Side-chain requirements of a minibinder against an antibiotic biosynthesis monooxygenase

The target is an antibiotic biosynthesis monooxygenase from a Deltaproteobacteria bacterium, with the sequence MPATYRAWPPWCQHRRQDGPRGRPGEASMIVIAGSVAARPERREEAIRVARTMAAATRAEAGCVTYRFSADLDDPNTLLIFEEWESEEALARHFQSPHMAAFRQALPGLLAGVPALKRYGVASATAM

The starting design is a 65-residue minibinder with the sequence SERVERILAELERILQRAAKNRDLWVPAYKYVIQTALPELSDEDLERLSPIAREVLEKLGEAFGF

Predicted complex (target, then binder):
């Protein structure tokens, strides 16, 4: 990792979802979904950086899905969909070297603040 | 050190302003990742005011891909 990159401090990241309180066996899978606008003049670079990030992220233990997509109605809007097996897997993701590098690249590429949501998942079944 | 104190003070100011204006979040995030995090320890960051700490946390969440 470059000497100037460090992870975002753990206490300054996603609020931990309240775990299973008194109900063993409840799903702890987490979905993160949302969108972010890329600066139009940097869109191609934003896509390249996002592809590199996604490739590294998919190799992580506990990553079920990690996908960037282009919005059909606005080509400068990128969508993200993530599935994580556990809060621990997500926490490791936020501390990873590729996340630190991705965070470093983002400010020059984005036109605004991402609109992300975190979902606690009760169940997920393939159809 | 004097550098750490200067950066911490500037970070406090930036985060306080961002608390009042979401248009400042991308610039605040940039300062955090390009200047503050490389120079400040976790202990240094804990010295931020409660408002600044809350904004810093929200920035991490907002940019938490």
């Amino acid at each position: 990792m470059p000497a100037t990159y460090r992870a975002w401090p753990p206490w300054c990241q996603h609020r931990r979802q309240d775990g299973p309180r008194g109900r063993p066996g409840e799903a702890s899978m987490i979905v993160i979904a949302g969108s972010v606008a890329a600066r139009p003049e940097r869109r191609e670079e934003a896509i390249r950086v996002a592809r590199t990030m996604a490739a590294a992220t998919r190799a992580e233990a506990g990553c079920v899905t990690y996908r960037f997509s282009a919005d059909l109605d606005d080509p400068n809007t990128l969508l993200i969909f993530e599935e994580w097996e556990s809060e621990e897997a997500l926490a490791r993701h936020f501390q990873s070297p590729h996340m630190a590098a991705f965070r470093q690249a983002l400010p020059g590429l984005l036109a605004g603040v991402p609109a992300l949501k975190r979902y606690g998942v009760a169940s997920a079944t393939a159809m | 050190s004097e550098r750490v104190e200067r950066i911490l003070a500037e970070l406090e100011r930036i985060l306080q302003r961002a608390a009042k204006n979401r248009d400042l979040w991308v610039p605040a995030y940039k300062y955090v990742i390009q200047t503050a995090l490389p120079e400040l320890s976790d202990e240094d960051l804990e010295r931020l005011s409660p408002i600044a700490r809350e904004v810093l946390e929200k920035l991490g969440e907002a940019f938490g891909f």

The site includes the target's N-terminal stretch around Trp8, the helix bearing Arg103 and Pro107, the loop around Val113, and a hydrophobic pocket lined by Val36, Phe68, Ile80, Phe102, Leu106 and Leu116. The binder approaches mainly through helices 2 and 4 and its C-terminal loop. All structures and binding outcomes are computed, and none has been measured. Each variant is made from, and compared with, the best design so far, called the reference.

The variant combining Ile14Thr, Asp44Val, Ile51Thr and Gly60Asp is predicted to lose much of its affinity. No reliable complex emerges. Binder Gly60 only grazes target Trp8 and Arg103, and the other positions make no steady contact. Replacing two helical isoleucines with polar threonine may weaken the binder's own fold.

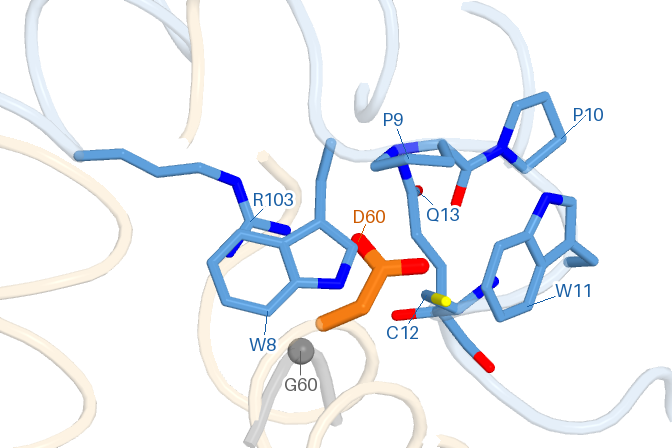
Gly60Asp laid onto the reference pose near target Trp8, Cys12 and Arg103, with the old side chain gray, the new one orange and target residues blue. Each close-up shows one of several predicted models, with close polar atoms joined by dashes; the text follows the consensus of the predictions, so the two can differ.

Arg22Leu with Leu37Tyr appears, in the model, to impair binding severely. Both mutations lie in helix 2, where Arg22 rests on target Val113 and Leu37 on target Arg6, Trp8 and Pro9. The variant has no dependable pose, perhaps because tyrosine is too bulky for the leucine's place.

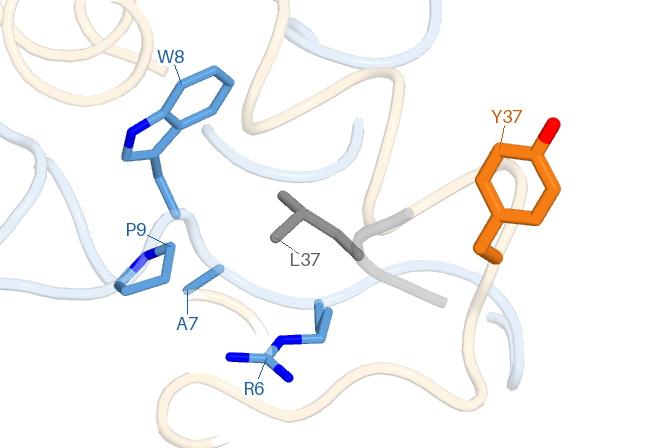
Leu37Tyr laid onto the reference pose beside target Arg6, Trp8 and Pro9.

With Leu37Ile, Glu61Asp and Phe65Leu, predicted affinity decreases. Ile37 keeps the leucine's partners, but the shorter Asp61 scarcely reaches target His14. The terminal Leu65 retains backbone hydrogen bonds to target Tyr66 and His93 while losing the phenylalanine's packing on Val36, Phe68, Ile80 and Pro114. An underfilled pocket is a likely cause.

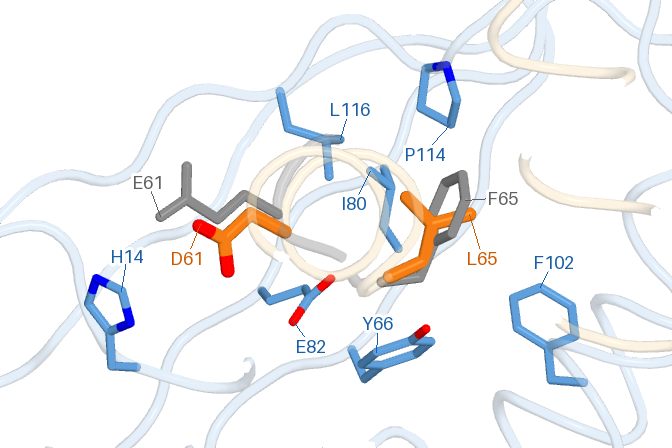
Phe65Leu and Glu61Asp with target His14, Tyr66, Ile80 and Phe102.

Pro38Leu, Ala62Trp, Phe63Trp and Gly64Leu together make the binder far inferior to the reference in computed binding. Pro38 has no steady contact, Ala62 and Gly64 brush the target, and Phe63 lies on target Leu110, Val113 and Pro114. Enlarging three consecutive residues may crowd the pocket entrance, though no trustworthy pose is available to show it.

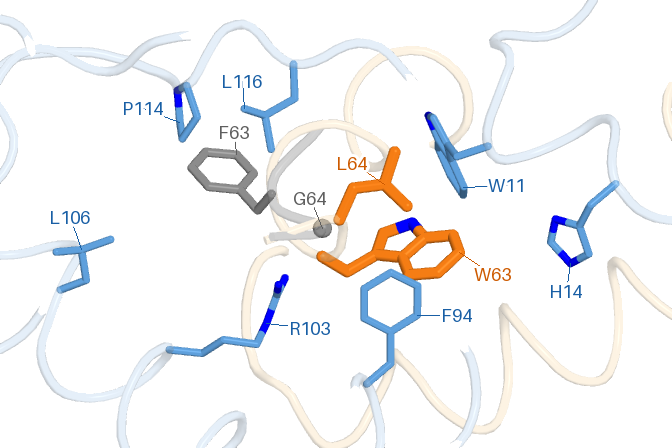
Gly64Leu and Phe63Trp near target Phe94, Arg103 and Pro114.

In this binder, Leu56Arg with Phe65Ile sharply reduces predicted binding. The complex cannot be placed with confidence. The first mutation puts a charge where helix 4 packs on target Trp8 and Cys12, and the second removes the ring from the pocket. Either could be costly.

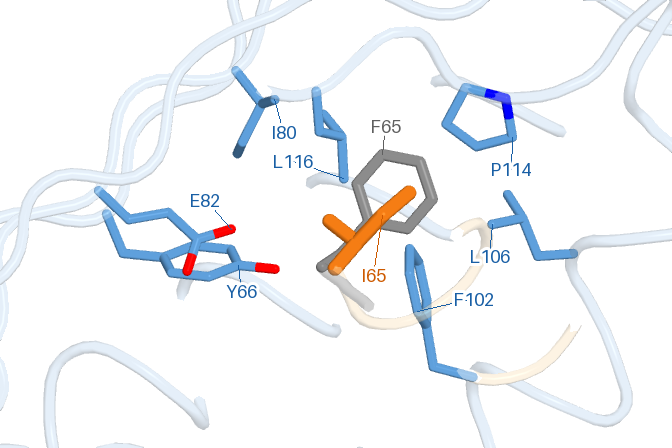
Phe65Ile among target Tyr66, Ile80, Phe102 and Leu116.

The predicted effect of Arg22Met, Leu37Phe and Arg53His is a large fall in target engagement. Again no convincing pose results. The original arginines can lay their long side chains on target Val113 and Trp11, respectively. An aromatic residue at binder position 37 accompanies a second loss, but so does replacement of Arg22.

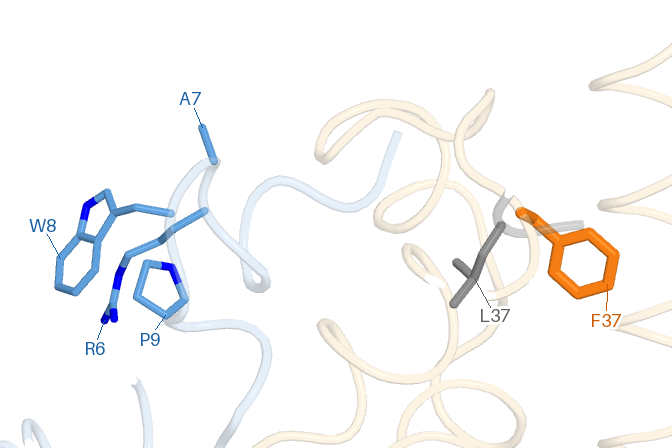
Leu37Phe beside target Arg6, Trp8 and Pro9.

The variant carrying Ile33Val, Leu56Met and Gly64Ser is expected to gain affinity, and becomes the reference. Ser64 packs on target Phe94, which glycine only skimmed, and the flexible Met56 adds target Pro9 to Trp8 and Cys12. Val33 gives up packing on target Gln104 and Pro107, but it and binder Gln34 now hydrogen-bond to Gln104. Modest gains in fit may add up here.

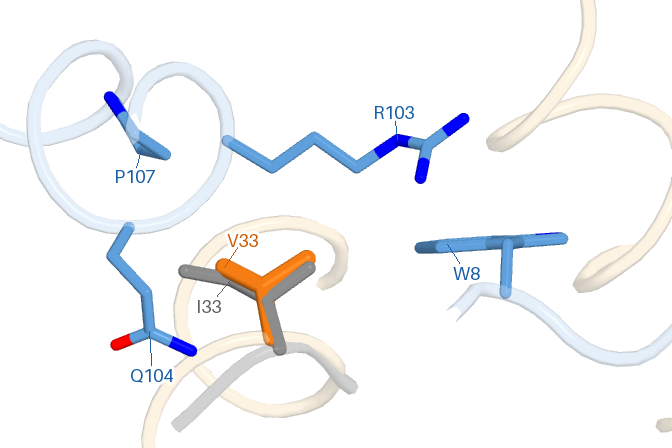
Ile33Val with target Trp8, Arg103, Gln104 and Pro107.

Tyr29Phe, Pro38Ala, Glu57Gln and Gly60Arg appear to impair modelled binding greatly. No credible complex remains. Tyr29, which lies against target Trp8 and Pro107, loses its hydroxyl, Glu57 beside target Cys12 loses its charge, and Pro38 is peripheral. Arg60 would sit near target Arg103, so repulsion is one possible explanation.

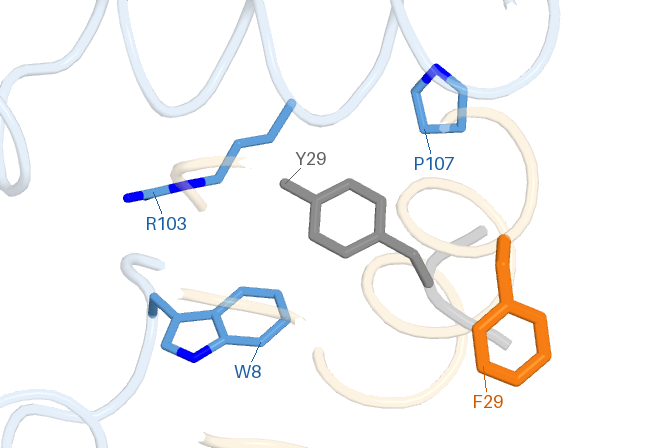
Tyr29Phe laid onto the reference pose with target Trp8, Arg103 and Pro107.

With Arg17Glu, Val32Leu, Gln34Asn and Gly60Asp, computed affinity increases, and all four are carried forward. Asp60 packs on target Trp8 and Cys12 and forms a salt bridge with Arg103. Leu32 stays on target Trp8, while Asn34 keeps the hydrogen bond to the Gln104 backbone and adds packing there. Glu17 has no steady contact, and binder Glu61 newly pairs with target Arg15. Since Asp60 is accommodated here, the first variant's loss probably involves its other mutations.

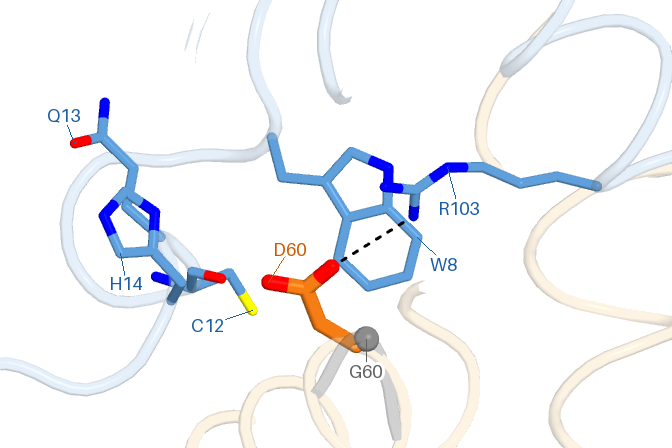
Gly60Asp with target Trp8, Cys12 and Arg103.

Lys30Asp with Val33Ile makes the binder superior to the reference in predicted binding, and this variant replaces it. The restored isoleucine packs on target Trp8, Arg103 and Gln104, suggesting that valine was not what helped earlier. Asp30 keeps target Pro107 but releases Gly108. The salt bridge from binder Asp60 to Arg103 disappears, so the advantage does not seem to require it.

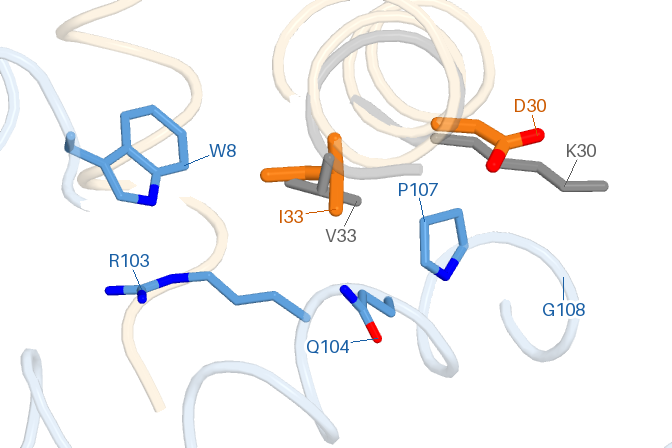
Val33Ile and Lys30Asp with target Trp8, Arg103, Gln104 and Pro107.

Asp60Glu with Ala62Leu greatly reduces computed binding. The longer Glu60 regains the salt bridge to target Arg103, and Leu62 packs on target Val113, but binder Arg22 and Trp25 both lose that valine. The leucine may displace helix 2, costing more than the new contacts provide.

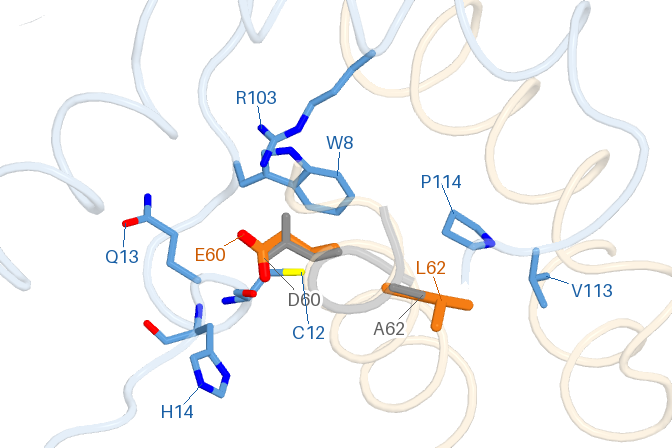
Asp60Glu and Ala62Leu with target Trp8, Arg103 and Val113.

Under Asp30Lys, Leu32Val, Asn34His and Glu61Ile, predicted target engagement is reduced. Lys30 and Val32 keep their respective partners, target Pro107 and Trp8. His34 retains the hydrogen bond to target Gln104 without the packing, and Ile61 settles against target Arg15. Binder Val26 loses Pro107 and Phe65 loses Ile80, hinting at a looser fit, but no single cause stands out.

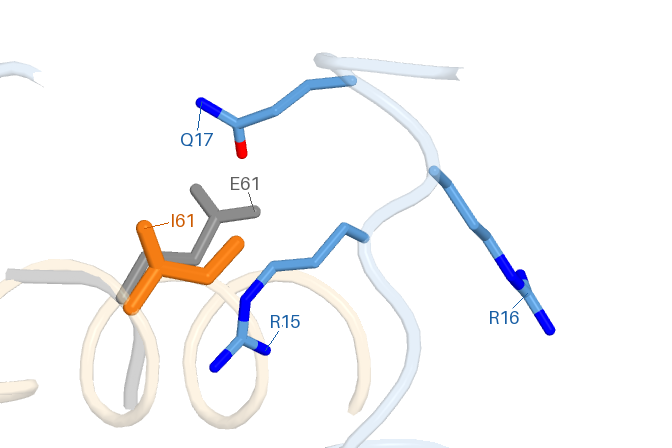
Glu61Ile beside target Arg15, Arg16 and Gln17.

The variant with Met56Trp, Glu61Trp, Ser64Ile and Phe65Tyr is predicted to lose affinity heavily. Trp56 reaches target Arg6 and Pro9, Trp61 reaches Arg118, and Ile64 spreads onto Trp8 and Met99. Tyr65 brings a hydroxyl into the pocket and loses Val36. Meanwhile binder Leu32 and Ile33 both leave target Trp8, so the added bulk seems to disrupt established packing.

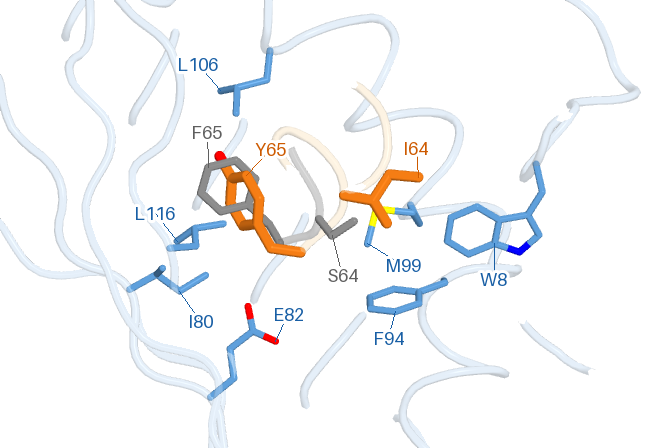
Phe65Tyr and Ser64Ile with target Trp8, Ile80, Phe94 and Met99.

Arg22Tyr, Leu37Ala and Phe63Asn appear to impair binding strongly in the prediction. Tyr22 hardly meets target Val113, Ala37 loses Arg6 and Trp8, and the polar Asn63 abandons Leu110 and Pro114 for Arg103. The pose shifts, and binder Asp42 loses its salt bridge to target Arg6. Removing hydrophobic anchors from both helices plausibly lets the binder slide.

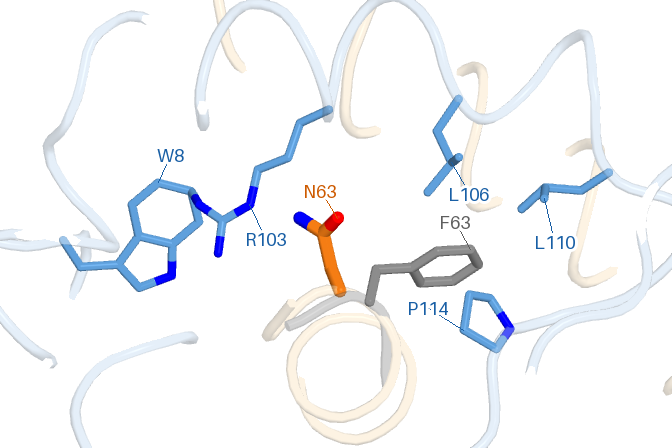
Phe63Asn with target Arg103, Leu110 and Pro114.

With Asn34Leu, Leu37Phe, Arg53Gln and Phe65His, expected affinity drops steeply. The model finds no secure pose. Leucine lacks the amide suited to the target's Gln104 backbone, glutamine offers Trp11 a shorter partner, and histidine is polar for the pocket. Position 37 is also aromatic again, so the causes cannot be separated.

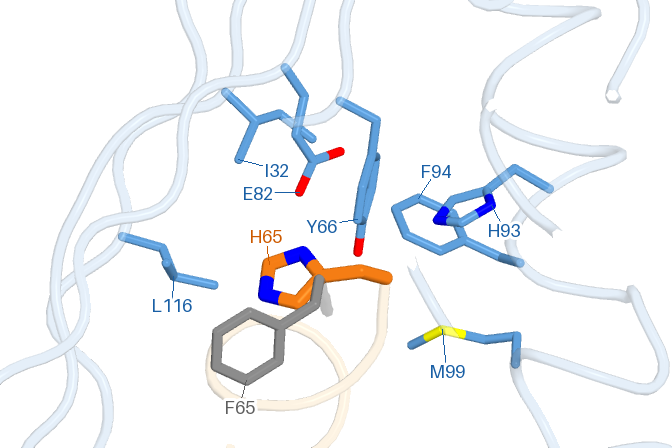
Phe65His laid onto the reference pose near target Tyr66, Glu82 and His93.

Asn34Ser with Phe63Trp leaves the binder on par with the reference in predicted binding, and the reference is kept. Ser34 loses the hydrogen bond to target Gln104, while Trp63 adds Val113 to Leu110 and Pro114. Binder Tyr29 and Asp30 gain hydrogen bonds to the target backbone. Gains and losses may cancel, and Trp63 alone seems unlikely to explain the fourth variant's collapse.

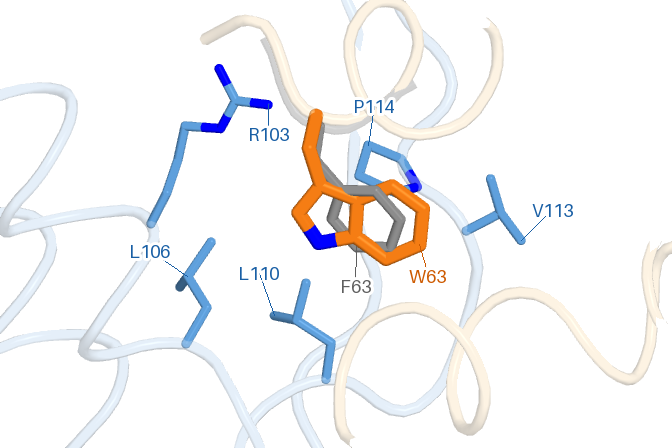
Phe63Trp with target Leu110, Val113 and Pro114.

The best design overall carries Arg17Glu, Lys30Asp, Val32Leu, Gln34Asn, Leu56Met, Gly60Asp and Gly64Ser. It is predicted to bind far better than the starting design, with a confidently modelled interface. Its sequence is SERVERILAELERILQEAAKNRDLWVPAYDYLINTALPELSDEDLERLSPIAREVMEKLDEAFSF

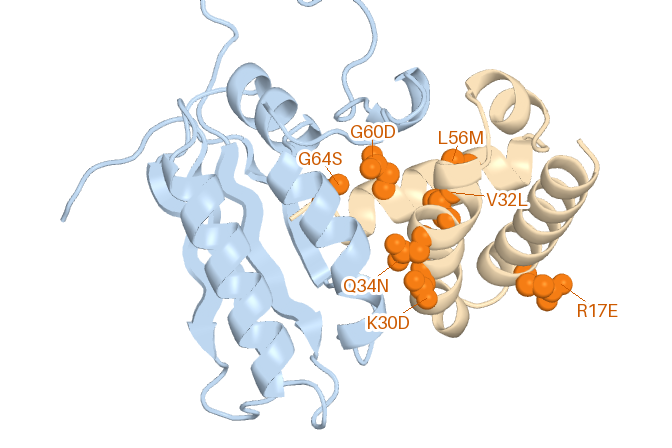
The final complex, with the target pale blue, the binder pale orange and side chains that differ from the start as orange spheres.

Because no mutation is tested alone, the preferences remain inferences. The predictions favor phenylalanine at binder position 65, filling the hydrophobic pocket while its backbone bonds to target Tyr66 and His93. Beside it they favor a small residue at 64, such as serine, an aromatic at 63 and alanine at 62. Target Trp8 is best served by binder Tyr29, Leu32, Ile33, Leu37 and Asp60, with Met56 and Arg53 covering the neighboring Trp11. At the edges, binder Arg22, Trp25 and Val26 hold target Val113, Asp30 rests on Pro107, Asp42 pairs with Arg6, and Asn34 bonds to Gln104, although that bond seems replaceable. The predictions disfavor variants that replace Phe65, Leu37 or Arg22, put arginine at 56 or 60, or add bulk at 62 and 64. An extra salt bridge or packing contact does not appear to repay the loss of the binder's hold on target Trp8 or Val113.